The target is a PRC-barrel domain-containing protein from Candidatus Thermoplasmatota, possibly a single domain of it: MTYLSELRKKEVISADGHIIGTVQSAIITEERRIIGLTIKIKKKMIKTFEKKKPLFSSLFLDVKIEDIKAVQDKVILLYPLKELGLYLLPHNKKISAERLLGLEVLGREGKVVGTVEDMEIDTLIWTVPSLLIKIKKDTLETVKKDKCVLCGSQLHISMHHVVDIGDYVMLEMTVENIGQILKNISMR

The starting design is an 86-residue minibinder: GKSVPEKVVEALKKGDVKKAIKLVAKYGVDLEELKEKFLGAGLTKEELEKMKDSIYDAWDEMDEQEEYFASEIVDVINEAAFEAAN

This is the structural model for those sequences.
């Protein structure tokens, strides 16, 4: 498990140890699966990859999860530098997981809960098990009516509770249900 | 006077990458119109490559918003170069 924000800090390394860039973002489908990563390409590598993909910018390139060997302190790719041009893809701007960050989150009744602050990514099976929600001040005041002074303004919501993602993230639970969850967490 | 897309092309011809990115960020340049201005400028292959090289030279000094706009500008240059060759 890692947060998208932590994943974005990682260097990307070829199988033979060359640094090619850093993780810029993850590529997410409508089915909420991660299918790849977007790499911000290191300055000195831009022209190397540009020769293989002259129609598209090589400032950001995509890599499929099938071509990733491991995610640890670094992201290690399956192939040596000389072969990467065959496996790196033009960047697809439309399916970046970054689109989900900052989206407003609505409860089942249509009330605003907060915004998506981050997401957890399972880098072994490439799923998104949960979202990290920053709860809005107004909503926090409503759900803290029982004087929960130790409750944080952040909430991990399992993706199983997300009904739909469009211009908003729609939850199956109400603001009141969320208040109970926050109260139960703080009692632990 | 010159349109914002024309100013972007002129800035890049001078190697002023920072100005070009600022113009795109401040005024929200239409990328199709920008492509048309690159095509209309009659730039050689060598001139287009020089513009991209200037962007690449500045790449490590850009913040995230600048990186986004730089990538879009390079995409437009590549599209214009492709259309001019076909």
């Amino acid at each position: 498990m890692t947060y998208l924000s932590e994943l974005r800090k990682k260097e990307v390394i070829s199988a033979d140890g060359h640094i090619i860039g850093t993780v810029q973002s993850a590529i997410i489908t409508e089915e909420r699966r991660i299918i790849g990563l977007t790499i911000k390409i290191k300055k000195k590598m831009i022209k190397t990859f540009e020769k293989k993909k002259p129609l598209f910018s090589s400032l950001f390139l995509d890599v499929k999860i099938e071509d990733i060997k491991a995610v640890q302190d670094k992201v290690i790719l399956l192939y040596p530098l000389k072969e990467l041009g065959l496996y790196l893809l033009p960047h697809n701007k439309k399916i970046s997981a970054e689109r989900l960050l900052g989206l407003e989150v609505l409860g089942r009744e249509g009330k605003v809960v907060g915004t998506v602050e981050d997401m957890e990514i399972d880098t072994l099976i490439w799923t998104v098990p949960s979202l990290l929600i920053k709860i809005k001040k107004d909503t926090l005041e409503t759900v803290k009516k029982d004087k929960c002074v130790l409750c944080g303004s952040q909430l991990h919501i399992s993706m199983h509770h997300v009904v739909d993602i469009g211009d908003y993230v729609m939850l199956e639970m109400t603001v009141e249900n969320i208040g109970q969850i926050l109260k139960n967490i703080s009692m632990r | 006077g010159k349109s914002v897309p024309e100013k972007v092309v002129e800035a890049l011809k001078k190697g002023d990458v920072k100005k070009a990115i600022k113009l795109v960020a401040k005024y929200g340049v239409d990328l199709e119109e920008l492509k048309e201005k690159f095509l209309g400028a009659g730039l050689t292959k060598e001139e287009l490559e020089k513009m991209k090289d200037s962007i690449y030279d500045a790449w490590d000094e850009m913040d995230e918003q600048e990186e986004y706009f730089a990538s879009e500008i390079v995409d437009v240059i590549n599209e214009a170069a492709f259309e001019a060759a076909n």

The site on the target combines a lysine-rich stretch (Lys40, Lys42, Lys43, Lys47) with hydrophobic side chains (Ile46, Leu55, Leu59, Phe60) and outlying polar residues such as Arg8, Gln24 and Lys93. The binder meets it with its fourth and fifth helices. All structures and outcomes here come from a prediction model, and none has been tested experimentally. Each variant is built on and compared with the reference, the best design up to that point.

## Variant 1: position 56

What happens when the binder's Tyr56, in helix 4, changes to Leu?

Prediction: The substitution is expected to hurt badly. Tyr56 lies against target Ile46, Lys47, Glu50 and Leu59 and hydrogen-bonds to Glu50. Leucine is shorter and has no hydroxyl, so this design may depend on the ring's reach. The model cannot place the variant reliably, which leaves its contacts unknown.

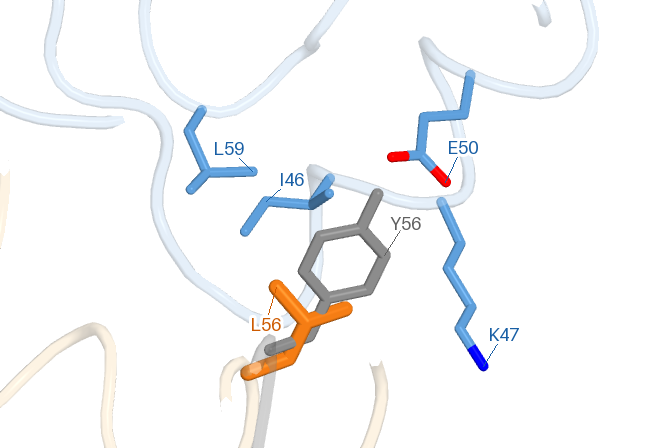
Tyr56 to Leu near target Ile46, Lys47, Glu50 and Leu59, with the old side chain gray, the new one orange and target residues blue. Throughout, dashed lines are the polar contacts of just the one model drawn; a bond that most other predictions lack is treated as absent in the text.

## Variant 2: positions 67 and 82

How does the binder fare with Glu67 to Arg and Phe82 to Met, both in helix 5?

Prediction: The pair is predicted to destabilize the complex severely. In the reference, Glu67 forms a salt bridge with target Lys40, and Phe82 rests on target Leu55. Arginine would put a positive charge beside a lysine, while methionine trades a rigid ring for a flexible chain. Either could be costly, and no dependable binding arrangement emerges.

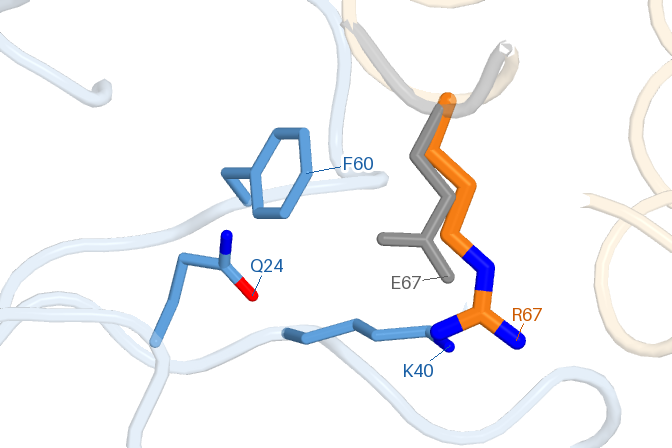
Glu67 to Arg near target Gln24, Lys40 and Phe60, with the variant laid onto the earlier design's pose.

## Variant 3: positions 59 and 74

What about Trp59 to Tyr in helix 4, together with Val74 to Met in helix 5?

Prediction: A large loss of stability is expected. Trp59 nestles among target Lys40, Lys43, Ile46, Leu59 and Phe60 and hydrogen-bonds to the backbone of Ile41. Val74 touches target Ser57 and Leu59. Tyrosine may not reproduce the tryptophan's fit, and methionine may crowd its neighbors, but the variant's placement is too uncertain to tell.

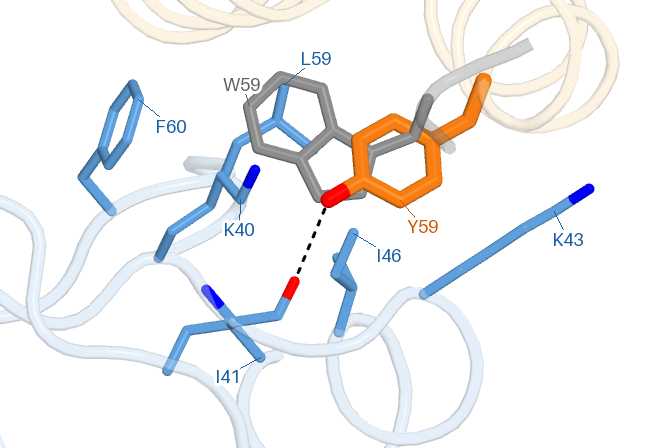
Trp59 to Tyr amid target Lys40, Ile41, Lys43, Ile46, Leu59 and Phe60.

## Variant 4: position 72

Does Glu72 to Asp, in the binder's helix 5, make a difference?

Prediction: It is expected to help. Glu72 only grazes target Lys93, whereas Asp72 forms a salt bridge with it. The charge is the same, so the shorter side chain probably positions it better. The binder's Tyr68 also gains a hydrogen bond to target Gln24 and packing against Phe60. This variant becomes the reference.

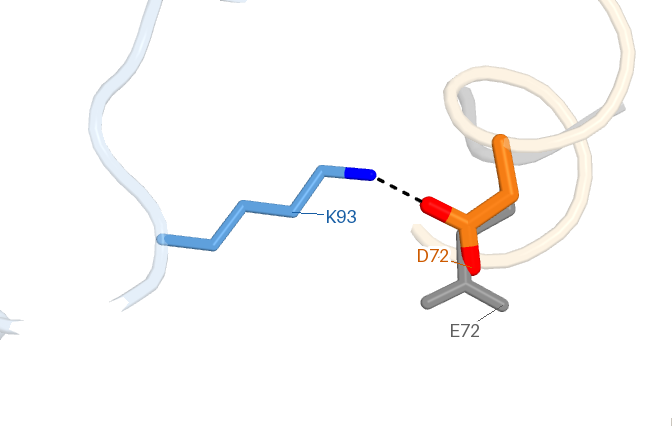
Glu72 to Asp beside target Lys93.

## Variant 5: position 64

What follows from Glu64 to Pro, at the start of helix 5?

Prediction: This substitution is predicted to destabilize the complex. Glu64 makes a salt bridge with target Arg8 and a hydrogen bond to Gln24, though it also sits near the like-charged Glu98. Proline keeps no consistent contact with the target, and the binder's Tyr56 loses its packing against target Glu50. The polar interactions appear to be worth more than relief from repulsion.

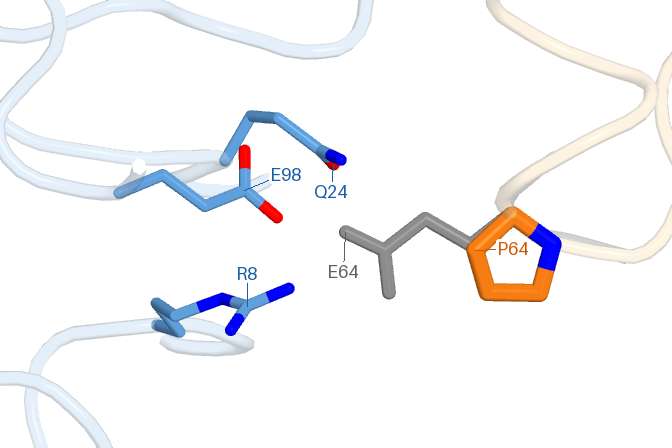
Glu64 to Pro near target Arg8, Gln24 and Glu98.

## Variant 6: position 64

How does Glu64 to Leu compare with the reference?

Prediction: Leucine is expected to hurt. It merely brushes target Arg8, Gln24 and Glu98, and can form neither the salt bridge nor the side-chain hydrogen bond. The binder's Tyr68 gains packing against target Glu98, apparently too little to compensate.

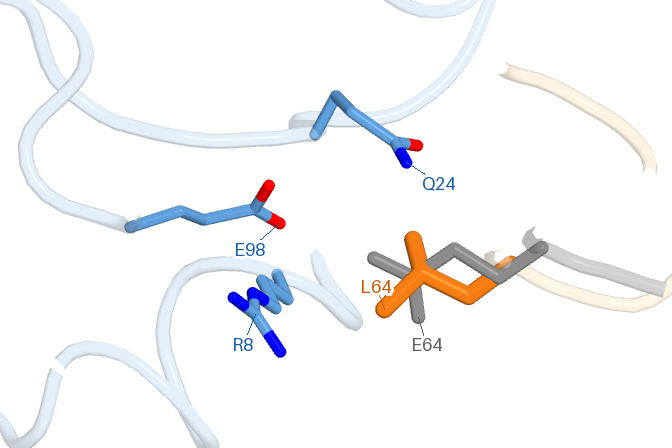
Glu64 to Leu near target Arg8, Gln24 and Glu98.

## Variant 7: position 53

What is the effect of Asp53 to Glu in helix 4?

Prediction: Stability is expected to stay about the same. Both acids form a salt bridge with target Lys47, and the longer glutamate also lies along that lysine. Either length seems to serve, and the reference keeps Asp53.

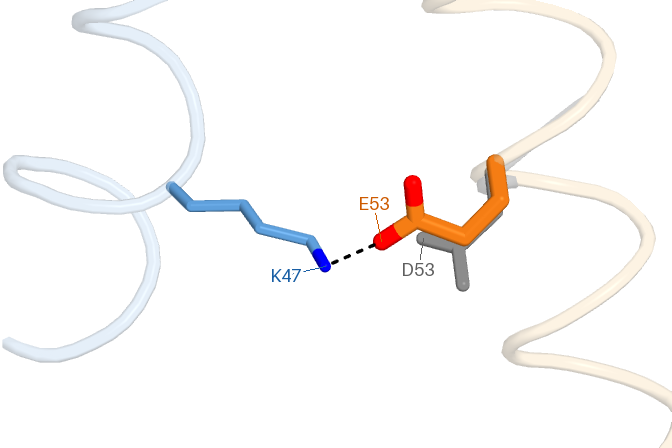
Asp53 to Glu beside target Lys47.

## Variant 8: position 60

What if Asp60, in helix 4, changes to Ser?

Prediction: The model predicts a less stable complex. Asp60 sits against target Lys43, while the smaller, neutral serine makes no lasting contact. The binder's Asp57 picks up a salt bridge to Lys43, but this does not seem to replace an acid at position 60.

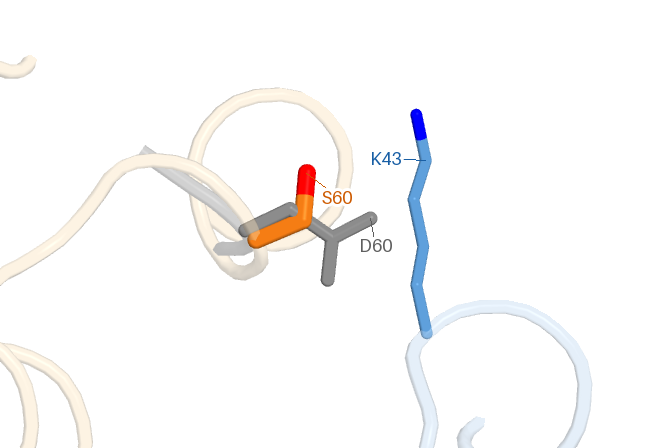
Asp60 to Ser beside target Lys43.

## Variant 9: positions 52 and 64

How do Lys52 to Gln in helix 4 and Glu64 to Asp in helix 5 act together?

Prediction: The combination is expected to hurt. Gln52 gives up the lysine's salt bridge with target Glu50, and Asp64, perhaps too short, no longer holds target Arg8 or Gln24. The binder's Tyr56 also loses its hold on Glu50. New contacts from binder Lys45 and Glu49 to target Lys52, and from Glu49 to target Leu55, do not rescue the variant. The loss cannot be assigned to either substitution alone.

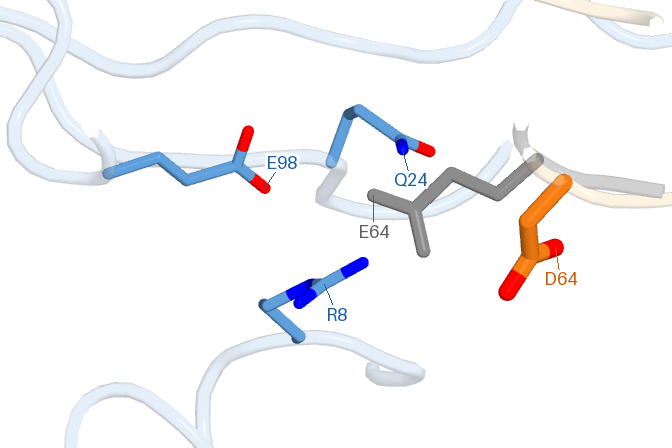
Glu64 to Asp near target Arg8, Gln24 and Glu98.

## Variant 10: position 64

What does Glu64 to Tyr do?

Prediction: Tyrosine is predicted to destabilize the complex. Its ring leans on target Gln24, but the hydrogen bond there and the salt bridge with Arg8 are gone. Taken with proline, leucine and aspartate, this suggests that the position needs both glutamate's charge and its length.

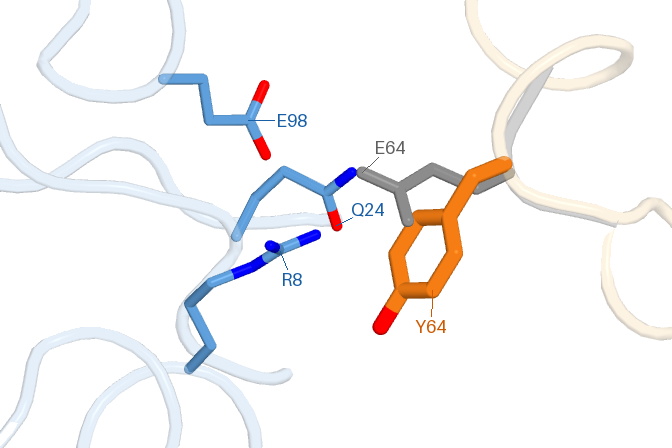
Glu64 to Tyr near target Arg8, Gln24 and Glu98.

## Variant 11: positions 56 and 67

What results from combining Tyr56 to Leu with Glu67 to Ser?

Prediction: Together they are predicted to stabilize the complex. Ser67 replaces the salt bridge to target Lys40 with a hydrogen bond and still packs against Lys40 and Phe60. Leu56 only skims target Lys43, Ile46 and Leu59, and the salt bridges from binder Lys52 and Asp53 to target Glu50 and Lys47 disappear.

In exchange, binder Asp57 forms a salt bridge with target Lys43, Trp59 gains a backbone hydrogen bond with Lys40, and Asp60 hydrogen-bonds to the backbone of Lys43. Helix 4 seems to settle differently against the target.

Leu56 fared badly in variant 1, so its effect evidently depends on context. That variant lacked both Ser67 and Asp72, so serine alone cannot be credited. Both substitutions enter the reference.

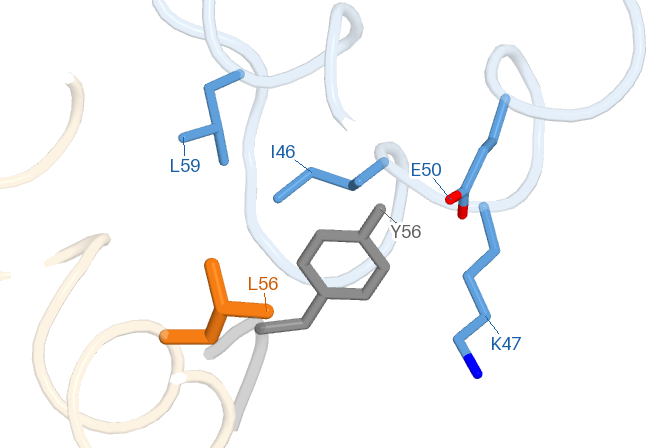
Tyr56 to Leu near target Ile46, Lys47, Glu50 and Leu59.

## Variant 12: positions 60 and 65

What comes of Asp60 to Leu along with Gln65 to Met in helix 5?

Prediction: These substitutions are expected to hurt greatly. Leu60 abandons the aspartate's packing and hydrogen bond at target Lys43 and touches Lys42 instead. The binder's Trp59 also loses contact with Lys43. Gln65 barely reaches target Glu98, and Met65 has no stable partner. Position 60 is the likelier cause, since serine there is also unfavorable, but a contribution from Met65 remains possible.

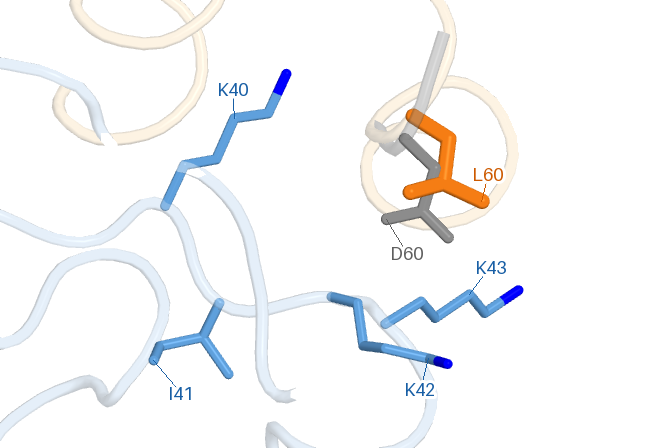
Asp60 to Leu near target Lys40, Ile41, Lys42 and Lys43.

## Variant 13: position 56

Does Leu56 to Ile matter, given that the two are isomers?

Prediction: Isoleucine is expected to help. It packs against target Lys43 and Ile46, which leucine hardly touches, probably because branching nearer the backbone suits this space. Binder Asp57 exchanges its salt bridge with Lys43 for a backbone hydrogen bond, and in helix 5, Glu79 and Phe82 gain packing against target Leu55. Ile56 is carried into the reference.

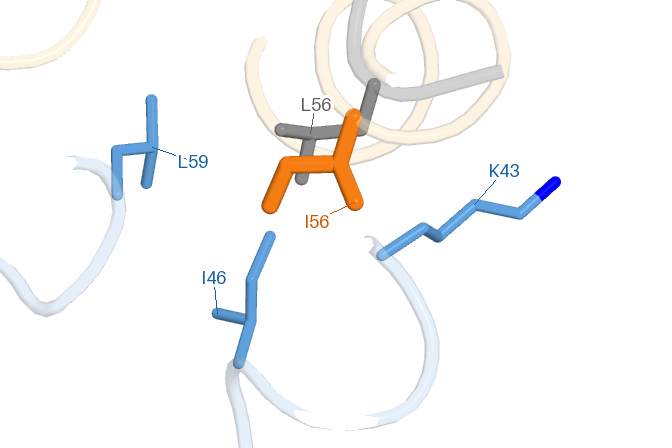
Leu56 to Ile near target Lys43, Ile46 and Leu59.

## Variant 14: position 59

How does the complex respond to Trp59 to Phe?

Prediction: The substitution is predicted to destabilize it sharply. Phenylalanine keeps the backbone hydrogen bond with target Lys40 and the packing against Lys40, Leu59 and Phe60, and adds Ile46. However, it lacks the indole NH, and the hydrogen bond to the backbone of target Ile41 is lost.

Binder Phe82 also leaves target Leu55, while Asp53 regains its salt bridge with target Lys47 and Asp60 touches Lys42. Tryptophan's size and precisely placed donor probably both matter, which would also fit the tyrosine in variant 3.

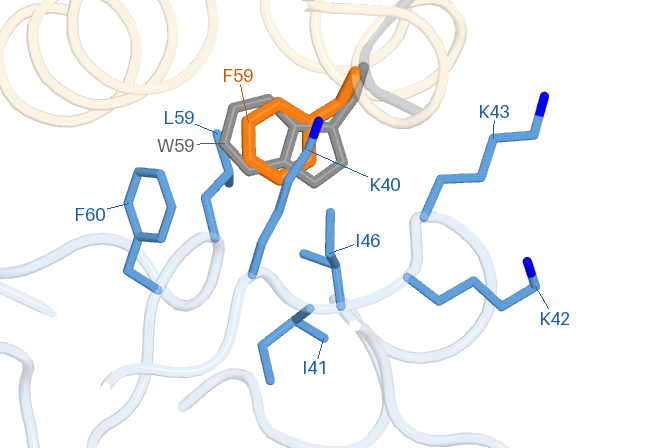
Trp59 to Phe amid target Lys40, Ile41, Lys42, Lys43, Ile46, Leu59 and Phe60.

## Variant 15: position 63

What about Asp63 to Met, in the loop between helices 4 and 5?

Prediction: Methionine is expected to hurt. Neither residue stays in touch with the target, so the contacts do not explain this result. One possibility is that aspartate supports the start of helix 5, as it often does just ahead of a helix.

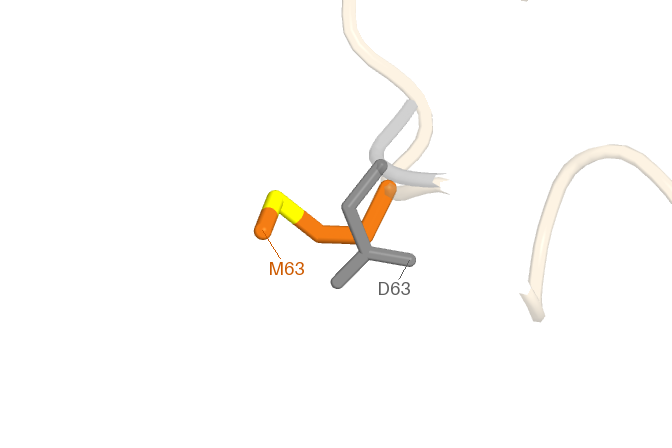
Asp63 to Met, with no target residue close enough to be drawn.

## What the predictions favor

The best design overall is variant 13: GKSVPEKVVEALKKGDVKKAIKLVAKYGVDLEELKEKFLGAGLTKEELEKMKDSIIDAWDEMDEQESYFASDIVDVINEAAFEAAN

It differs from the start by Tyr56 to Ile, Glu67 to Ser and Glu72 to Asp. It is predicted to form a far more stable complex, and its interface is modelled with confidence.

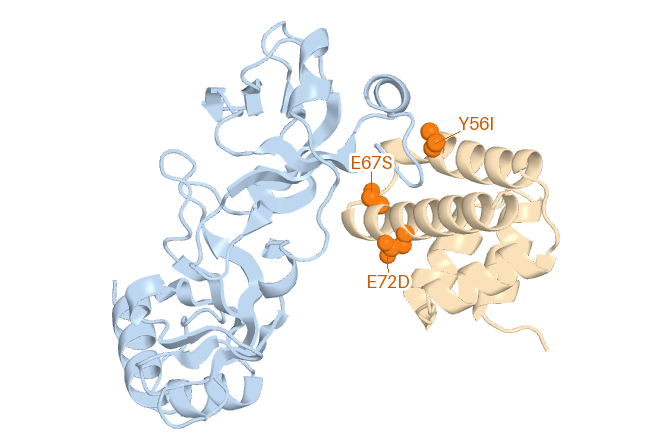
The whole final complex, with the target pale blue, the binder pale orange and side chains that differ from the start as orange spheres.

The predictions favor tryptophan at binder position 59, packed against target Lys40, Leu59 and Phe60 and hydrogen-bonded to the backbone of Ile41. Nearby, position 56 suits isoleucine against target Lys43 and Ile46, in a design that has the small, polar Ser67 beside target Lys40.

Acids of suitable length are favored around this core: Asp60 at target Lys43, Glu64 at Arg8, and Asp72 alongside Asp75 at Lys93. Helix 5 adds packing, with binder Tyr68 and Ser71 on target Phe60, Val74 on Leu59, and Glu79 and Phe82 on Leu55, although these positions are not tested individually.

The predictions argue against smaller rings at position 59, neutral residues at 60 or 64, and methionine in place of Asp63. Arginine at 67 and aspartate at 64 are also suspect, though each is seen only alongside another substitution.